# Mutating a Minibinder Against a CdiI Immunity Protein Domain

A methionine, flanked by histidine and aspartate, sits in a loop among the helices of this binding site. It belongs to the target, a CdiI immunity protein domain-containing protein from Alicyclobacillus cellulosilyticus.

Target sequence: MRSHLQYGEVINLIMENLNHLKDFLVGYWHMDVESTESGLKDVFKEMDKDAIQKMVLLIDRFLGSTDIDEDKIKFIEYCTDVYYPDMEPIQWLKHIREKLYDYVVRH

Starting minibinder, 93 residues: SAIDELLAIGKYFEQSGDASEESVRRQRELLEELAEKYIEDPEDRAAFLELVDEVEEDLLEGAREGPAAYARAFRKAWRKLFRKVGKIMLRKV

Modelled complex:
């Protein structure tokens, strides 16, 4: 008896989602960013509404996954080198998600 | 992935702090290899390689000014590389 998606297809989809999120977080919040807000300004200038909405969904899928918090934190820190926003990494990503969502709703 | 390799290269050279012309040349070589391996679109590849030229120039200028100037130039230049590759890879999806 097979699921709607085969095991190999599920693994590939999960990896594709992580790669997309990785490209996003590294691209806007790598290494030495000035602030969380400067990255968001760049996102809003450079990404269209549909791309931002897709990213909101990707973040929700990541945050809602069954992975333990420690692994989620490691992934976020790997991507962003985030030592400076005075938030825990998961809390920070939720904050980013809310800002992206608010932008999509208002525009 | 392209981003994983870029992160590894950047981390290695940031941690070494080596401001020599040999180090800067090696960074260019690895970035050119990354572009050939991962950036398929000719316009994206050309734009990335132009950025690599700018990065090399900025690093060499920083190196001539001293270790602290090199470190600042490195972080500023490499931020541009992460940004460019991230945008290129995001568009592929």
């Amino acid at each position: 008896m097979r699921s709607h998606l085969q095991y190999g297809e599920v693994i590939n989809l999960i990896m594709e989602n992580l790669n997309h999120l990785k490209d996003f977080l590294v691209g806007y919040w790598h290494m030495d960013v000035e602030s969380t807000e400067s990255g968001l300004k760049d996102v809003f200038k450079e990404m269209d509404k549909d791309a931002i909405q897709k990213m909101v969904l990707l973040i929700d899928r990541f945050l809602g996954s069954t992975d333990i918090d420690e692994d989620k934190i490691k992934f976020i820190e790997y991507c962003t080198d985030v030592y400076y926003p005075d938030m825990e990494p998961i809390q920070w990503l939720k904050h980013i998600r809310e800002k992206l969502y608010d932008y999509v709703v208002r525009h | 992935s392209a981003i994983d390799e870029l992160l590894a290269i950047g981390k290695y050279f940031e941690q070494s702090g080596d401001a020599s012309e040999e180090s800067v040349r090696r960074q260019r070589e690895l970035l050119e290899e990354l572009a050939e391996k991962y950036i398929e679109d000719p316009e994206d590849r050309a734009a990335f390689l132009e950025l690599v030229d700018e990065v090399e120039e900025d690093l060499l200028e920083g190196a001539r000014e001293g270790p602290a100037a090199y470190a600042r130039a490195f972080r500023k230049a490499w931020r541009k590389l992460f940004r460019k590759v991230g945008k290129i890879m995001l568009r592929k999806v």

Every structure and effect on binding here comes from computation rather than experiment. Each mutant is compared with its parent, the best design so far.

## R to Q at position 75, L to F at position 90

On binder helix 4, R75 touches target M31 and forms a salt bridge with D32, while L90 rests against target D23 and F24. Is this pair an upgrade?

Prediction: No, a large downgrade. Q75 keeps both neighbors without the salt bridge, and F90 turns toward target H20, M47 and M55. Either change could be responsible, and the parent stays.

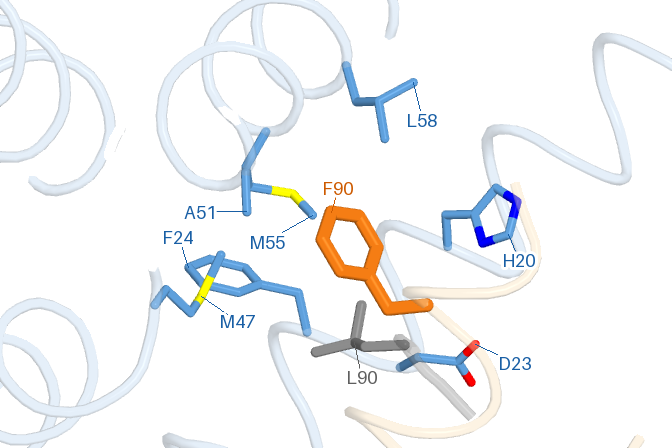
L to F at position 90 near target H20, D23, F24, M47 and M55, with the old side chain gray, the new orange and target residues blue. Only one of the repeated predictions is pictured each time, with dashes for its possible hydrogen bonds; some don't hold up in repeat predictions, and the text doesn't count them.

## R to W at position 75, K to Y at position 80, V to N at position 93

Binder R75 pairs with target D32, K80 has no stable partner, and V93, in the terminal loop, touches target H20. Suppose all three change: what happens to binding?

Prediction: Probably little, so the parent stays. W75 keeps only target M31, Y80 remains unengaged, and N93 hydrogen-bonds to H20. Gains may offset losses, since binder R83 takes over the bridge to D32.

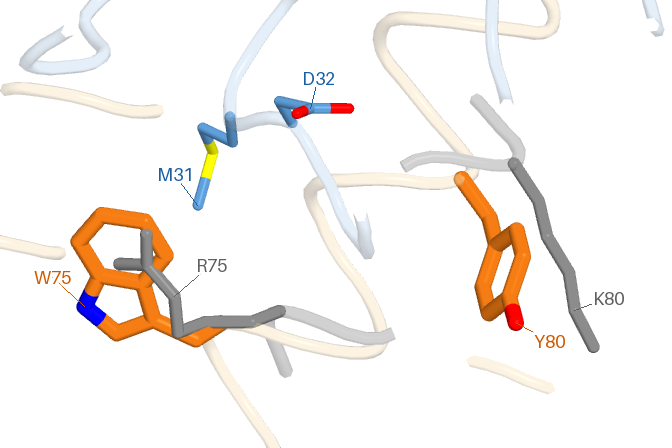
R to W at position 75 and K to Y at position 80, with target M31 and D32.

## L to Y at position 7, R to K at position 83

L7, on binder helix 1, contacts target V26 and Y78. R83, on helix 4, lies against target Y28 and bridges to D42 and E46. Are these mutations enhancing, neutral or detrimental?

Prediction: Detrimental. Y7 reaches target H30 and the Y78 backbone, but K83 only grazes the target. Its lost salt bridges may explain the decline, though neither mutation is tested alone.

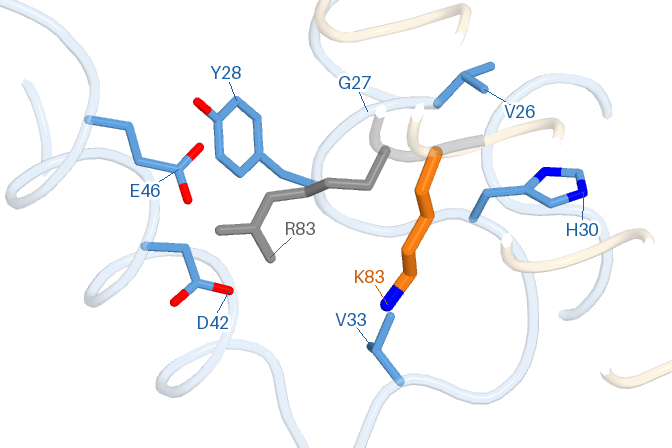
R to K at position 83, with target Y28, D42 and E46.

## W to Y at position 78, V to T at position 93

Binder W78, on helix 4, makes no lasting contact, and V93 meets target H20. Do these mutations undermine the parent?

Prediction: No, the mutant keeps pace, without replacing it. The new tyrosine brushes target M31 and T93 retains H20, suggesting an almost unchanged interface.

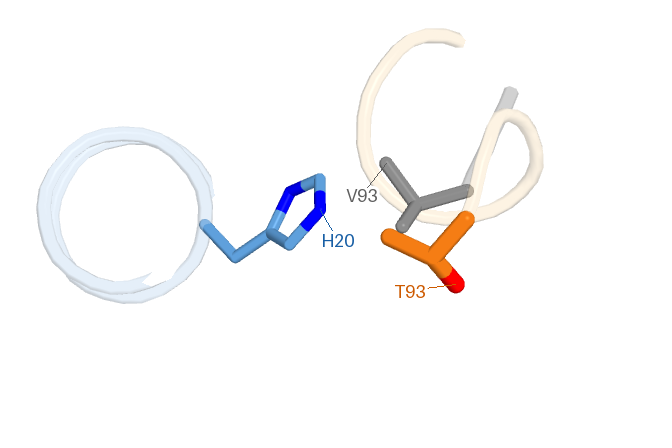
V to T at position 93, with target H20.

## Q to K at position 15, G to A at position 86

Q15, on binder helix 1, has no regular partner, while G86, on helix 4, skims target D23 and G27. If built, would this mutant beat the parent?

Prediction: Most likely, yes, and it becomes the parent. A86 settles against target D23, and binder L90 gains target H20. K15 remains unengaged, so alanine's gap-filling, helix-favoring methyl group is a plausible cause, though this pair cannot establish it.

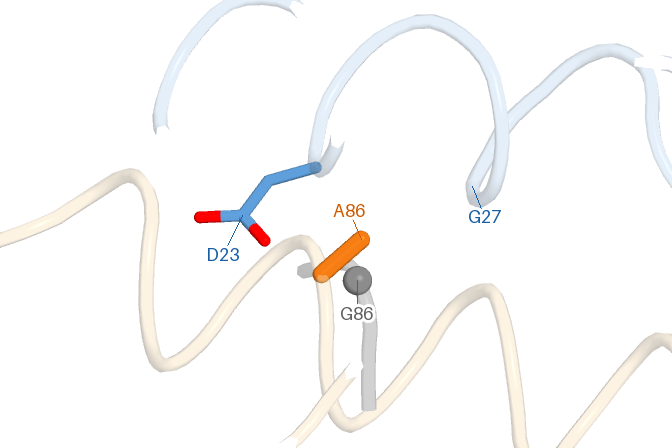
G to A at position 86, with target D23 and G27.

## I to L at position 3

I3, on binder helix 1, nestles against target K22, D23 and V26. Is leucine an upgrade?

Prediction: No, a large downgrade. L3 loses K22, and the links from binder D4 to target Y78 and binder K87 to target E46 break. Both side chains are hydrophobic, so the position of the branch probably matters.

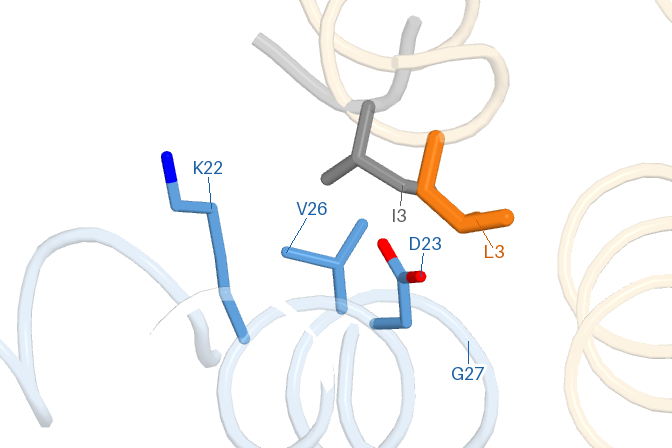
I to L at position 3, with target K22, D23 and V26.

## A to G at position 86

Binder A86 leans on target D23. Suppose glycine returns: what happens to binding?

Prediction: It probably weakens. G86 makes only glancing contact, and binder L90 loses target H20. Because K15 is still present, this reversal isolates alanine's contribution, and A86 stays.

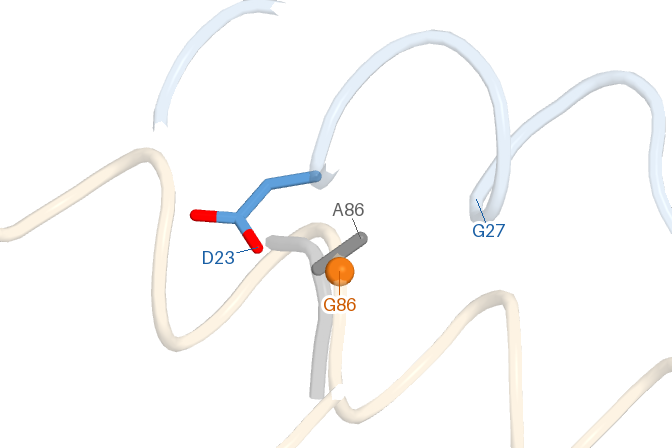
A to G at position 86, with target D23 and G27.

## I to K at position 3, K to R at position 76, R to A at position 83

Binder I3 touches target K22, D23 and V26. On helix 4, K76 grazes target D32 and R83 pairs with D42 and E46. Is this combination enhancing, neutral or detrimental?

Prediction: Strongly detrimental. K3 and R76 form salt bridges with target D23 and D32, respectively, but the binder shifts and its D4 loses its partners. The new charge pairs apparently cannot replace the original anchors.

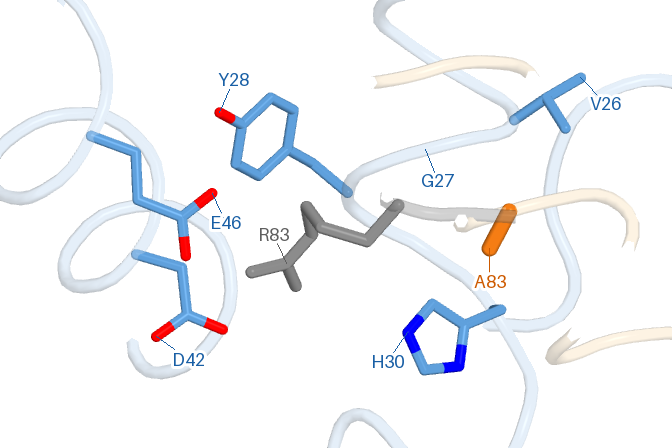
R to A at position 83, with target G27, H30, D42 and E46.

## D to N at position 4

D4, on binder helix 1, forms a salt bridge with target K22 and a hydrogen bond with Y78. Does asparagine undermine the parent's fit?

Prediction: Yes, it does. N4 hydrogen-bonds to K22 but loses the charge pairing and the Y78 bond, apparently with too little new packing to compensate.

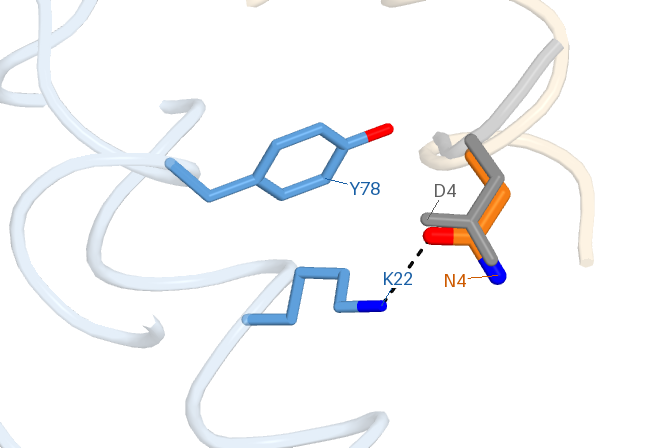
D to N at position 4, with target K22 and Y78.

## R to N at position 83

Binder R83 bonds to the target's G27 backbone, lies along Y28 and pairs with D42 and E46. Would an asparagine mutant beat the parent?

Prediction: Probably not; it falls far short. N83 keeps only the backbone bond. This single mutation suggests that arginine's reach and charge suit the two acidic residues.

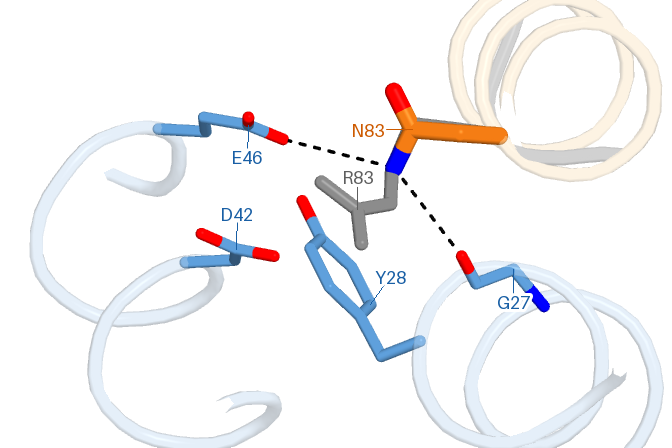
R to N at position 83, with target G27, Y28, D42 and E46.

## R to Y at position 83

The parent's R83 still spans target G27, Y28, D42 and E46. Is tyrosine an upgrade?

Prediction: No, a downgrade. Y83 touches Y28 and hydrogen-bonds to E46, which may explain why it costs less than asparagine, but it forms no salt bridges.

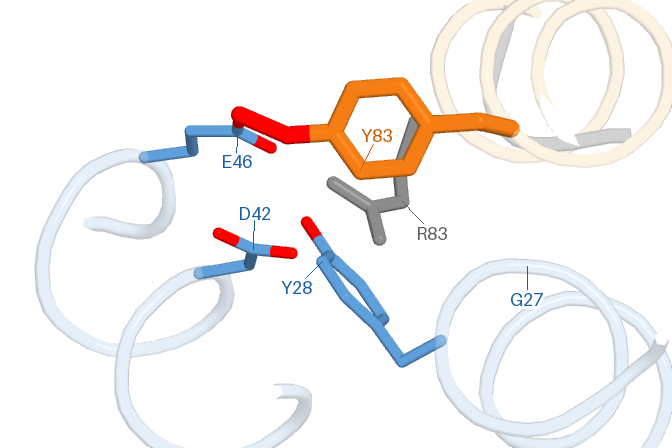
R to Y at position 83, with target G27, Y28, D42 and E46.

## V to L at position 93

Binder V93 touches only target H20. Suppose leucine replaces it: what happens to binding?

Prediction: It likely improves, making this the parent. L93 adds target A51 and K54, and its backbone hydrogen-bonds to K54. Longer nonpolar reach probably helps, although binder R79 also rearranges, trading a bridge to target D42 for backbone bonds to G27 and Y28.

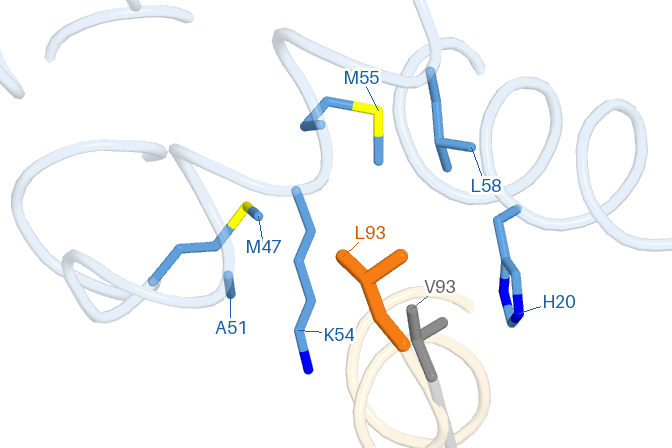
V to L at position 93, with target H20, A51 and K54.

## R to K at position 75, L to V at position 93

Binder R75 contacts target M31 and D32, while L93 meets target H20, A51 and K54. Is this pair enhancing, neutral or detrimental?

Prediction: Detrimental. K75 keeps both neighbors, but V93 has no lasting contact, and binder R79 loses its bonds to target G27 and Y28. Undoing the leucine's benefit is the likelier cause.

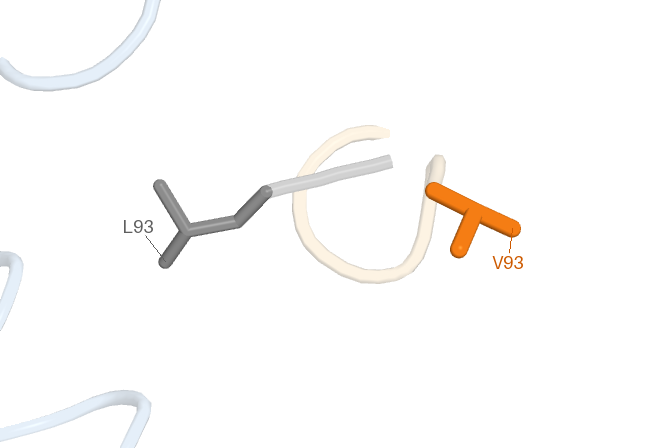
L to V at position 93, with the parent overlaid on the mutant's pose.

## I to M at position 3, R to A at position 79, K to L at position 87

Binder I3 contacts target K22, D23 and V26. On helix 4, R79 bonds to the target backbone at G27, Y28 and H30, and K87 pairs with target E46. Do these mutations undermine the parent?

Prediction: No, they build on it, and all three carry forward. M3 keeps isoleucine's partners, perhaps because its unbranched chain is flexible. A79 only brushes the target loop, and L87 touches E46 without a salt bridge. These contacts do not explain the gain, and no single mutation can take credit.

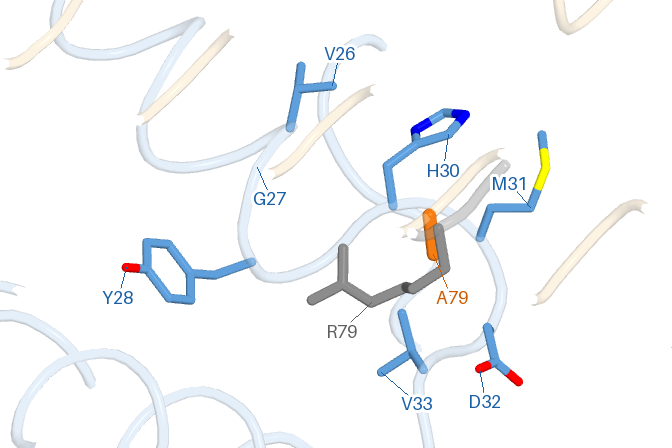
R to A at position 79, with target G27, Y28, H30, M31 and D32.

## F to N at position 82

F82, on binder helix 4, covers target V26, H30 and M31. If built, would this mutant beat the parent?

Prediction: Probably not; they come out even, and F82 stays. N82 keeps V26 and bonds to the H30 backbone, possibly making up for the missing ring.

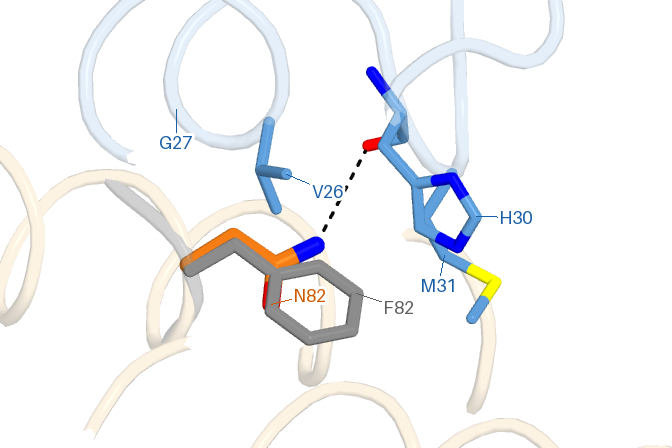
F to N at position 82, with target V26, H30 and M31.

## A to T at position 86, L to F at position 87, L to E at position 93

Binder A86 meets target D23, L87 meets E46, and L93 reaches H20, A51 and K54. Is this trio an upgrade?

Prediction: No, a large downgrade. T86 adds bonds to the target backbone and F87 keeps E46, but E93 retains only H20. Lost packing at the tail may contribute, as may threonine's poorer fit in a helix.

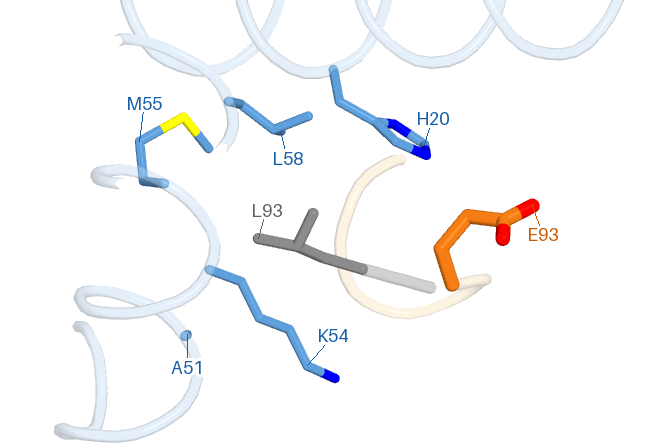
L to E at position 93, with target H20, A51 and K54.

## D to W at position 4, L to W at position 93

Binder D4 makes polar links to target K22 and Y78, and L93 rests on target H20, A51 and K54. Suppose both become tryptophan: what happens to binding?

Prediction: Probably little, so the parent stays. W4 spreads over target K22, F75, Y78 and C79, and W93 over H20, K54, M55 and L58. Broader packing may balance the lost polar links.

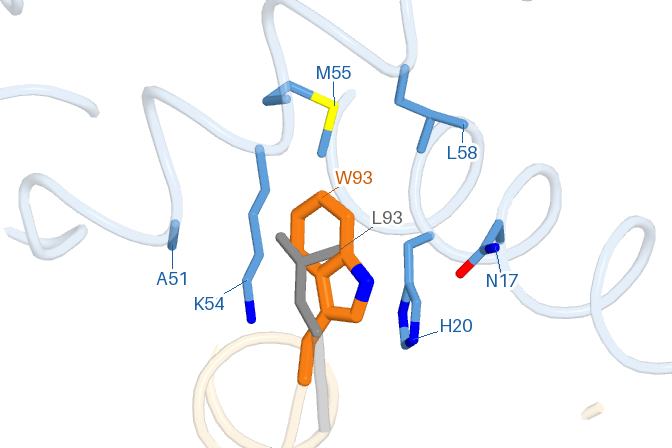
L to W at position 93, with target H20, K54, M55 and L58.

## What the target wants

The best design carries M3, K15, A79, A86, L87 and L93, and is predicted to bind far better than the start, with a confidently modelled interface.

Final sequence: SAMDELLAIGKYFEKSGDASEESVRRQRELLEELAEKYIEDPEDRAAFLELVDEVEEDLLEGAREGPAAYARAFRKAWAKLFRKVALIMLRKL

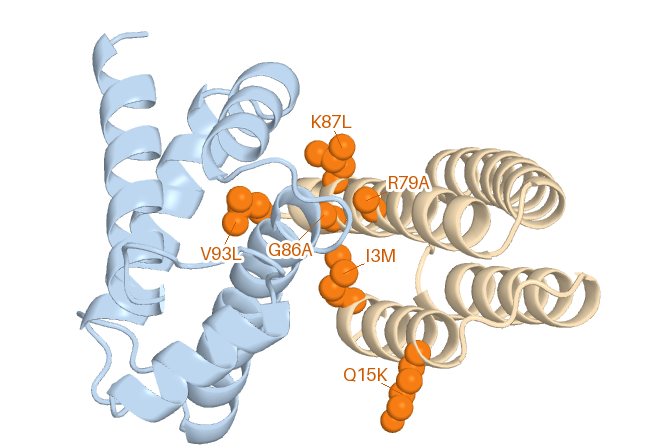
The final complex, with the target pale blue, the binder pale orange and the mutated side chains as orange spheres.

The predictions favor arginine at binder position 83, reaching target D42 and E46, and alanine over glycine at 86, against D23. At 93, they favor a nonpolar side chain long enough to extend from target H20 to K54, as leucine does. L90 is worth keeping against target F24, although its replacement is tested only in a pair.

On helix 1, the predictions favor isoleucine or methionine at position 3, against target K22, D23 and V26. Aspartate suits position 4, beside target K22 and Y78, though tryptophan keeps pace when accompanied by W93. Position 82 accepts phenylalanine or asparagine, and the positive charges at 79 and 87 appear dispensable alongside M3.

The predictions argue against replacing binder R83, and against leucine at 3, asparagine at 4 or a return to valine at 93. Lysine at 3 and glutamate at 93 also warrant caution, though each appears only alongside other mutations.